# Shaping a minibinder against a GNAT family acetyltransferase

The surface this binder covers, on a GNAT family acetyltransferase from Paenibacillaceae, centres on a loop in which acidic and basic residues mix with a proline and a phenylalanine. On one flank, a helix and its adjoining loop offer glutamates and aromatic rings. On the other, strand and helix residues form a hydrophobic patch near another glutamate.

Target sequence: MLIQVTSFPADSKVRELMEYAVGFDPEREKEAWKLYESSKDAELFVYKEEEQVVGLIGLSFANSEQMNVLHLAIDPEDRFKGYGRGLIVEALLLKRPRLVTAVTDEEGADFFRNIGFTVNGFIPSSGGAEQFRCVYNAGEDNEN

Starting binder, a helical protein of 72 residues: MSKAERFEESLAEVKDFDSEAFRLFFEAFEILVKGPDPEEYRRLAREIKELKKENPEAGRAAMRLLQGYSPF

The predicted pose of the binder on its target:
């Protein structure tokens, strides 16, 4: 069950999950909080199972049809239970986008590929490690 | 970045290791290399959270390493 985070600063559990989502990068974490505190086009949700917060998903929207997954985390103590896939499915059901995108590292790319995203690697123009663009066409492909 | 490079970078971030911190680091690396048994992964996550209370730098580094093999 997704519950939107609307109070900032976020509580300690939500902040812990964000640390996982940004790979313990403090600059990425600072940027994330700035985004969700100030943007009308970005929304942050916690994922609850049996009254426990087990995960987090952060979304941004170019428009009502194009959804970007900016942050995704499952508490390490709750991994390998299908909650990551469940989180994405519930976000799709809630927002009903036509196009979903994410940019991630190799480990995240394997996850997105396994749940039906098309994955393509690239090197950012600013340089650095290879990243992966993950795309799912929810509006035009009934087989996924 | 290779798995061995991730291990060495995480190890270099920590000034103080005790034997418990090193054990958890080694176990996180084994999961990264061998693929996880889900129950062992979750147990290790709990132990690393306990380490983080007493040795925050080592705990954060071990958790970062554990996440290097983390499907959601």
């Amino acid at each position: 069950m997704l519950i939107q985070v609307t109070s900032f600063p976020a509580d300690s559990k939500v902040r812990e999950l964000m640390e996982y989502a940004v790979g313990f990068d403090p600059e990425r974490e600072k940027e994330a909080w700035k985004l969700y505190e100030s943007s009308k086009d970005a929304e942050l949700f916690v994922y609850k199972e049996e009254e426990q917060v087990v995960g987090l998903i952060g979304l941004s929207f170019a428009n009502s049809e194009q959804m970007n997954v900016l942050h995704l985390a499952i508490d390490p103590e709750d991994r390998f239970k299908g909650y990551g896939r469940g989180l994405i499915v519930e976000a799709l059901l809630l927002k009903r986008p036509r196009l979903v995108t994410a940019v991630t590292d190799e480990e995240g790319a394997d996850f997105f590929r396994n749940i039906g995203f098309t994955v393509n690697g690239f090197i950012p123009s600013s340089g650095g490690a290879e990243q992966f663009r993950c795309v799912y066409n929810a509006g035009e492909d009934n087989e996924n | 970045m290779s798995k061995a490079e991730r291990f060495e970078e995480s190890l270099a971030e920590v000034k103080d290791f005790d034997s418990e911190a090193f054990r958890l680091f080694f176990e996180a690396f084994e999961i990264l290399v061998k693929g996880p048994d889900p129950e062992e992964y979750r147990r290790l996550a709990r132990e690393i959270k306990e380490l983080k209370k007493e040795n925050p730098e080592a705990g954060r580094a071990a958790m970062r390493l554990l996440q290097g093999y983390s499907p959601f």

Every structure and effect described here is predicted by a model, and binding has not been measured. Each step makes several substitutions in the template, meaning the best design so far, and is judged against it. Substituted residues always belong to the binder.

## The binder's tail and the target's central loop

Step 1 makes Pro71Gln and Phe72Tyr. Pro71 only grazes target Arg79, while Phe72 rests against target Leu72, Ala73 and Phe111. The pair is predicted to be tolerated, ranking about level, and the template stays. Gln71 forms a backbone-to-backbone hydrogen bond with target Ile74, and Tyr72 still meets target Leu72 and Phe111, which suggests that this patch accepts either aromatic ring.

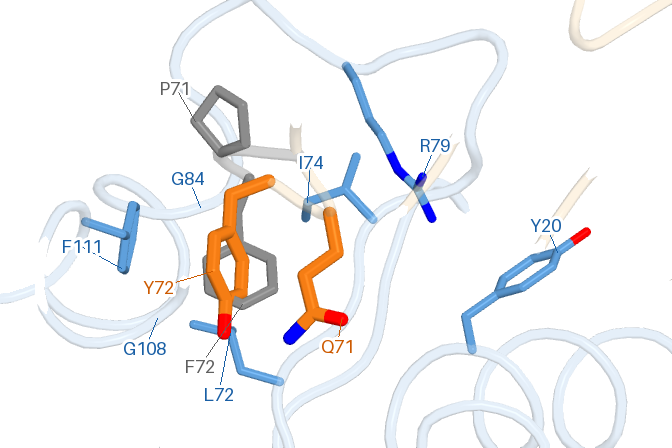
Phe72Tyr and Pro71Gln near target Leu72, Ile74, Arg79 and Phe111, with old side chains in gray, new ones in orange and target residues in blue. These views use one predicted model apiece and draw its polar contacts as dashes; the text goes by what most predictions agree on, which may be fewer bonds.

Step 2 combines Phe22Met, Pro36Ala and Ser70Gly. Phe22 has no lasting target contact, Pro36 lies against target Phe80, and Ser70 brushes target Arg79. The modelled interaction gets stronger, and all three substitutions enter the template. Met22 and Ala36 make no consistent contact, and Gly70 lightly touches target Arg79 and Phe80. Next door, binder Pro71 and Phe72 gain backbone hydrogen bonds to target Arg79 and Phe80, respectively. Glycine's flexibility may let the tail settle along the loop, though its effect is not isolated.

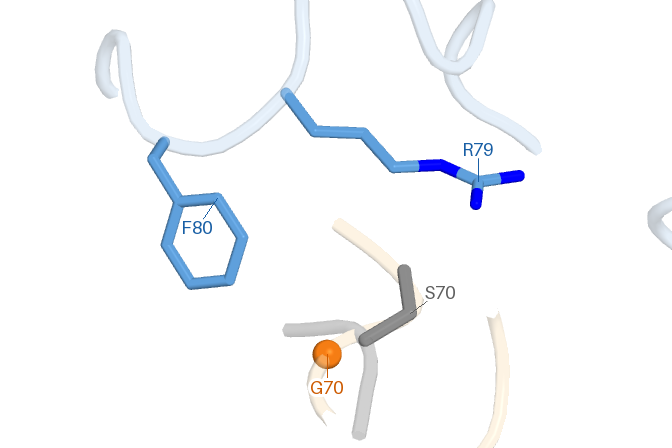
Ser70Gly beside target Arg79 and Phe80.

In step 3, Ala45Met replaces a small residue facing target Pro76, and Gln67Met replaces one that hydrogen bonds to target Arg79 and the backbone of target Tyr20. The variant scores far below the template and is dropped. The model cannot place it reliably, so its contacts are unknown. Crowding at position 45 and loss of the polar amide at 67 are both plausible causes.

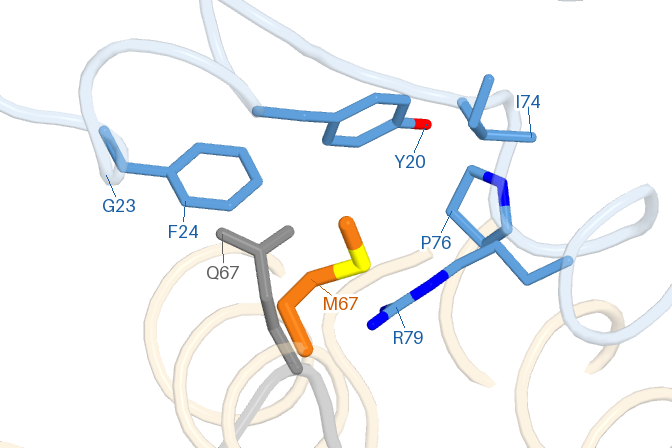
Gln67Met among target Tyr20, Phe24, Pro76 and Arg79.

Step 4 tries Phe26Val, Pro38Glu and Gly70Ser. Phe26 has no regular partner on the target, Pro38 leans on target Phe80, and Gly70 skims target Arg79 and Phe80. This design ranks lower and is not kept. Glu38 and Ser70 both touch target Phe80, but binder Arg42 loses its packing against target Asp78. Glutamate may suit the ring less well than proline, serine may restrict the tail, or valine may underfill the binder's interior.

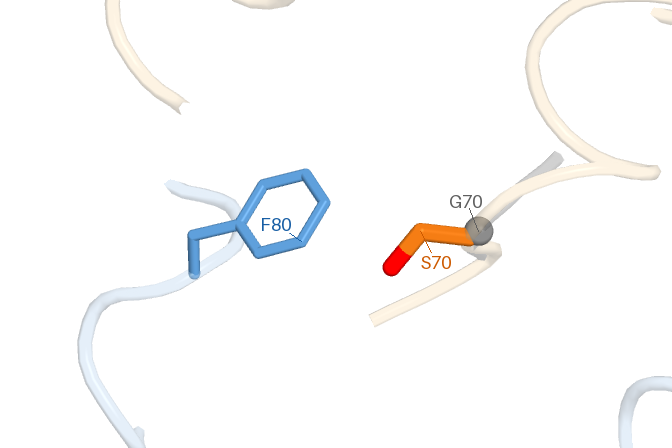
Gly70Ser next to target Phe80.

Step 5 pairs Arg64Glu with Phe72Asn. Arg64 lies along target Phe24, and Phe72 nestles among target Leu72, Ile74 and Phe111 while its backbone bonds to that of target Phe80. The combination is predicted to be severely damaging, so the template stands. No trustworthy bound arrangement emerges. A small polar asparagine probably covers the hydrophobic patch poorly, and the charge reversal at 64 may add to the cost.

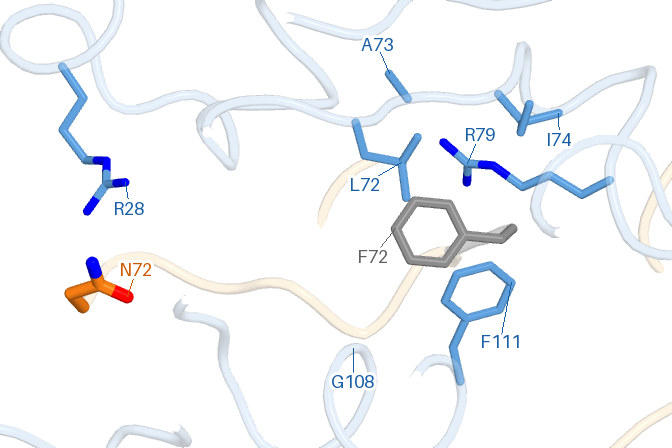
Phe72Asn overlaid on the template's pose, with target Leu72, Ile74 and Phe111.

## Binder helix 3 and its neighbours

Step 6 introduces Arg42Lys and Pro71Glu. Arg42 stretches across target Glu77, Asp78 and Lys81 and hydrogen bonds to the backbone of target Arg79. Pro71 bonds through its backbone to that arginine and touches target Glu107. The modelled interaction gets much weaker, and neither substitution is retained. Lys42 reaches only target Glu77, Glu71 hardly engages either former partner, and binder Tyr69 leaves target Phe80. Lysine keeps the charge but may lack the reach and hydrogen bonding of arginine's flat guanidinium group, while Glu71 could be repelled by target Glu107.

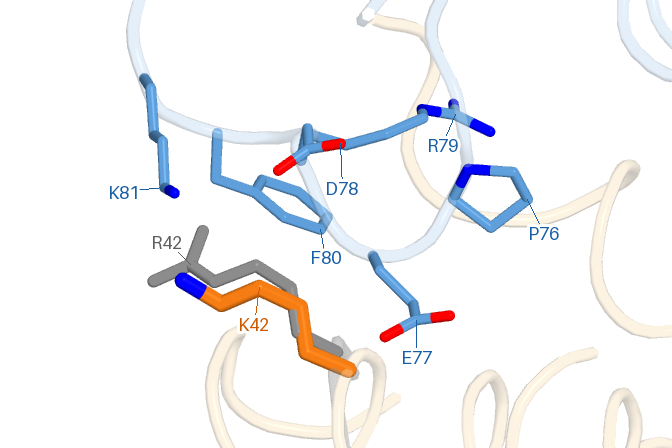
Arg42Lys against the target loop from Pro76 to Lys81.

Pro38Tyr and Arg64Leu make up step 7, replacing residues that rest on target Phe80 and Phe24, respectively. The result ranks far lower and is set aside. Leu64 still meets target Phe24, along with Gly23. Tyr38 instead turns to target Lys81 and hydrogen bonds to the backbone of target Glu77, while binder Arg42 loses its hold on target Asp78, Arg79 and Lys81. The bulky tyrosine may be displacing the arginine, gaining one hydrogen bond at the expense of a broader network.

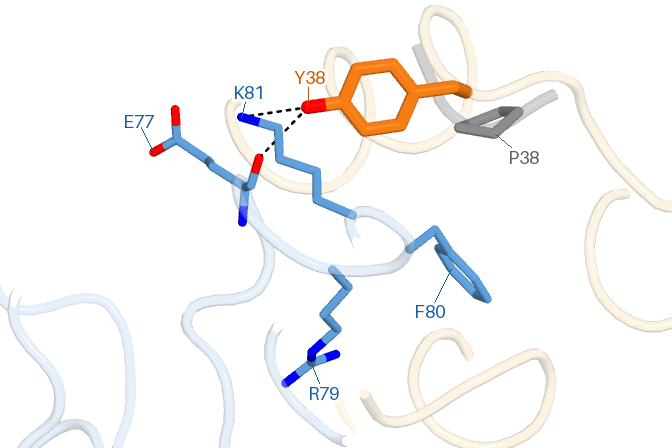
Pro38Tyr with target Glu77, Arg79, Phe80 and Lys81.

Step 8 applies Ala45Phe, at the contact with target Pro76, and Lys52Tyr, at a salt bridge to target Glu19. It scores far below the template, which remains in place. The binder shifts on the surface: Phe45 meets target Glu19, Tyr20 and Phe24, Tyr52 meets target Phe24 and Pro26, and binder Pro38 and Tyr41 come off target Phe80. A likely reading is that a phenyl ring cannot fit where the alanine sits, though the missing salt bridge may matter too.

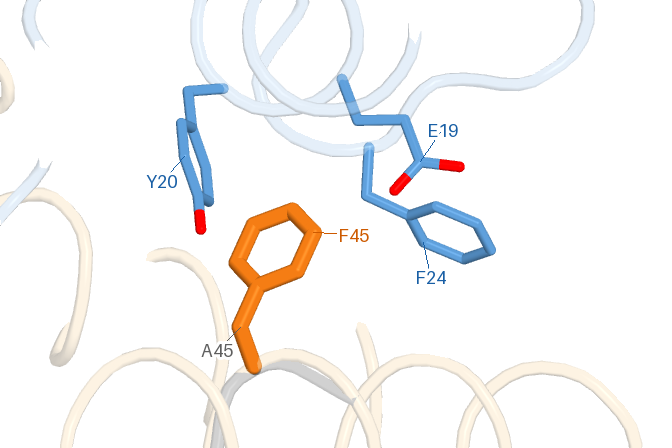
Ala45Phe near target Glu19, Tyr20 and Phe24, with the template overlaid on the variant's pose.

Step 9 makes Lys49Gly and Arg64Ala. Lys49 forms salt bridges with target Glu16, Asp75 and Glu77, close to the like charge of target Lys13, and Arg64 covers target Phe24. Together they are predicted to be very damaging and are discarded. Gly49 has no persistent contact, although Ala64 still touches target Phe24. Both substitutions remove side-chain surface, and glycine may also loosen the helix, so the loss need not come from charge.

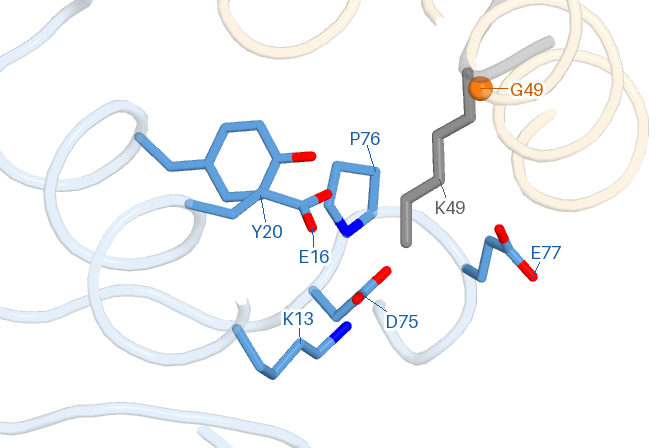
Lys49Gly facing target Lys13, Glu16, Asp75 and Glu77.

In step 10, Ala45Val alters the contact with target Pro76, and Phe72Asp replaces the ring lying on target Leu72, Ile74 and Phe111. The design ranks much lower and is not adopted. Val45 touches target Pro76 and Glu77. Asp72 keeps target Phe111 but moves toward Gly82 and Gly84, hydrogen bonding to the latter's backbone, and binder Arg42 loses target Asp78 and Lys81. A carboxylate is probably a poor match for the hydrophobic patch, and branched valine may push helix 3 outward.

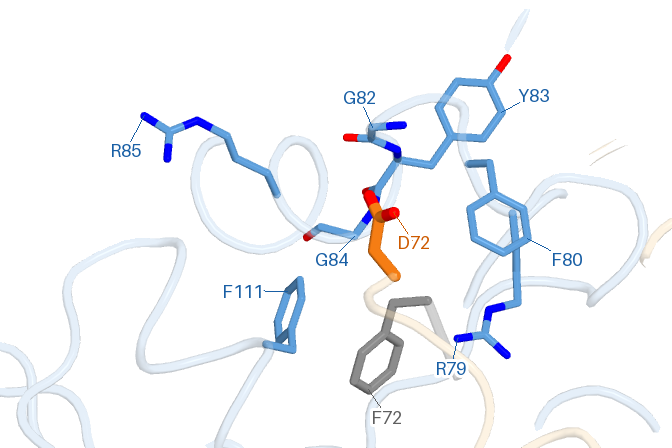
Phe72Asp with target Gly82, Gly84 and Phe111.

Step 11 couples Ala45Gly, opposite target Pro76, with Lys49Arg, at the salt bridges to target Glu16, Asp75 and Glu77. The modelled interaction becomes far weaker, leaving the template unchanged. The binder's placement is too uncertain to read contacts from. Glycine removes a packing methyl group and tends to destabilize helices, and arginine may fit the acidic cluster differently, so either could be responsible.

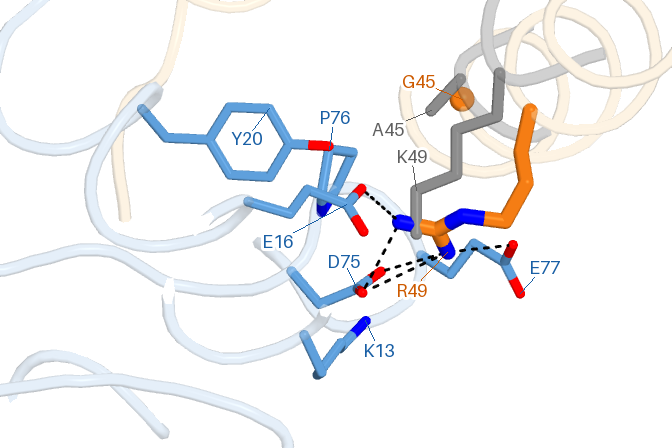
Lys49Arg and Ala45Gly near target Glu16, Asp75, Pro76 and Glu77.

## The helical bundle and its polar contacts

Step 12 brings Phe26Leu and Gly59Ala, at positions with no sustained contact with the target. The pair is predicted to be advantageous, and both join the template. Neither new residue engages the target, so contacts do not explain the gain. Alanine may steady helix 4, or leucine may improve the binder's internal packing.

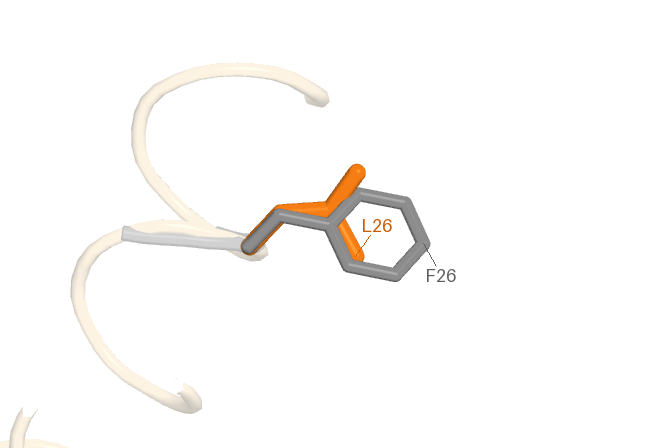
Phe26Leu, with no target residue near enough to draw.

Step 13 tests Arg6Ile and Lys52Glu, where the old residues form salt bridges with target Glu107 and Glu19, respectively. The variant scores far below the template and goes no further. The model settles on no dependable pose. Neither replacement can pair with a glutamate, and Glu52 would face a like charge, so poorer electrostatic matching is a reasonable guess.

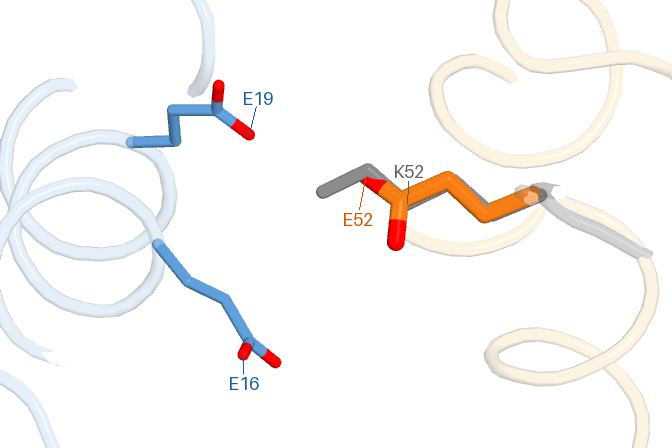
Lys52Glu overlaid on the template's pose, beside target Glu16 and Glu19.

Step 14 makes Tyr41Leu, Arg42Asn and Gln67Ile. All three original residues hydrogen bond to target Arg79, Arg42 to its backbone. Tyr41 also touches target Phe80, Arg42 spans the surrounding loop, and Gln67 bonds to the backbone of target Tyr20. The trio ranks far lower and is rejected. Leu41 retains only target Phe80, Asn42 contacts only target Glu77, and Ile67 lies against target Tyr20 and Phe24. Target Arg79 trades the backbone of binder Pro71 for those of Leu66, Tyr69 and Gly70, which apparently does not compensate for the lost side-chain bonds.

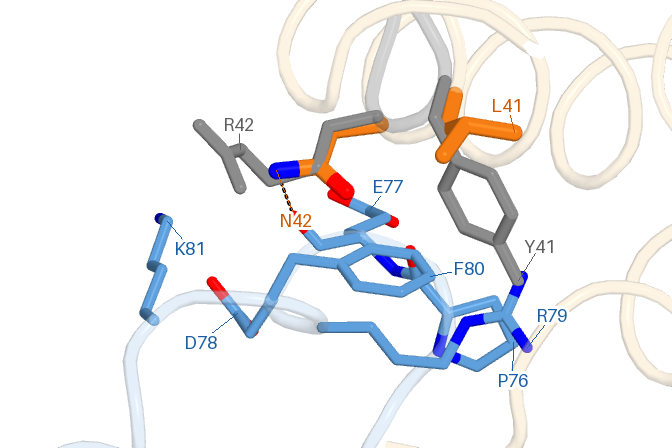
Arg42Asn and Tyr41Leu along the target loop, including Glu77, Arg79 and Phe80.

In step 15, Lys49Val replaces the partner of target Glu16, Asp75 and Glu77, and Arg64Tyr changes the residue over target Phe24. The pair scores about level with the template, which is kept. Val49 sits against target Pro76, Tyr64 stays on target Phe24, and binder Pro71 loses touch with target Glu107. The salt bridges at 49 are thus dispensable in this combination, perhaps because nonpolar packing by valine, tyrosine or both makes up for them.

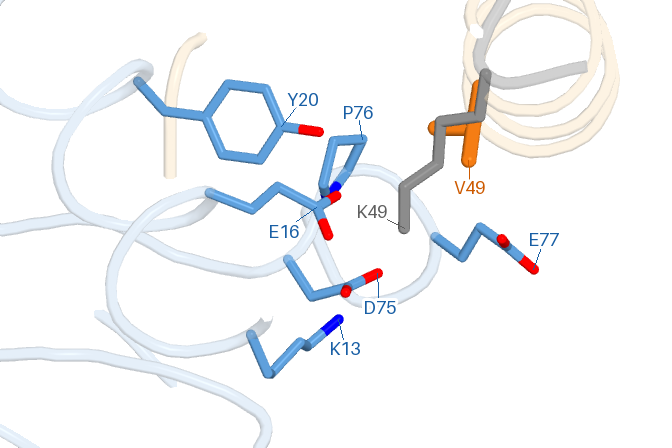
Lys49Val with target Glu16, Asp75, Pro76 and Glu77.

Step 16 combines Ser10Asn and Gly68Ala. Ser10 has no stable target contact, and Gly68 just reaches target Glu107. This design ranks higher and becomes the template. Asn10 and Ala68 show the same contact pattern as before, so the interface offers no clear explanation. Alanine may stabilize the end of helix 4, but the two substitutions are not tested apart.

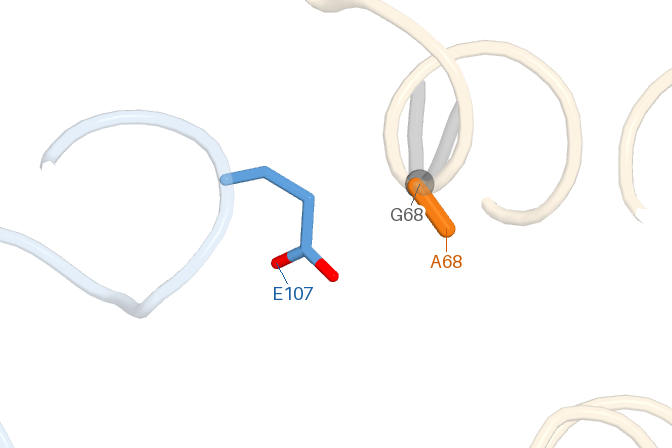
Gly68Ala beside target Glu107.

## The interface as a whole

The best design is the one from step 16, which scores far above the start and carries Ser10Asn, Phe22Met, Phe26Leu, Pro36Ala, Gly59Ala, Gly68Ala and Ser70Gly.

Final sequence: MSKAERFEENLAEVKDFDSEAMRLFLEAFEILVKGADPEEYRRLAREIKELKKENPEAARAAMRLLQAYGPF

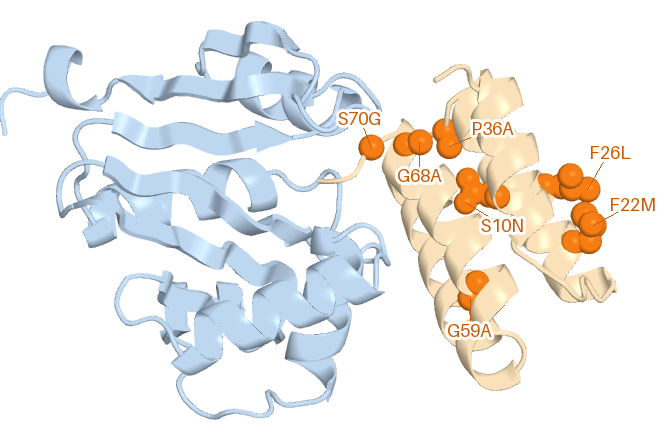
The final complex, with the target in pale blue, the binder in pale orange and side chains that differ from the start as orange spheres.

The predictions favor a binder that holds the target's central loop with precise polar contacts: Tyr41, Arg42 and Gln67 all hydrogen bond to target Arg79. Around them, they favor compact Pro38 on target Phe80, small Ala45 on target Pro76, and an aromatic residue at 72 against target Leu72 and Phe111. Basic Arg6 and Lys52 pair with target Glu107 and Glu19. Binder Met63, never varied, supplies hydrophobic contact with target Tyr20, Phe24 and Pro76. Binder positions 49 and 64 allow some choice, with lysine and arginine ranking about level with valine and tyrosine.

Because substitutions always come in groups, the warnings are tentative for any single position. The predictions disfavor designs that enlarge Ala45, shorten Arg42, put glycine at 45 or 49, place tyrosine or glutamate at 38, swap the ring at 72 for a small polar group, or remove the positive charges at 6 and 52. The favored designs leave the main contact side chains alone and adjust their surroundings, including alanine in place of glycine within helix 4 and a glycine where the tail begins.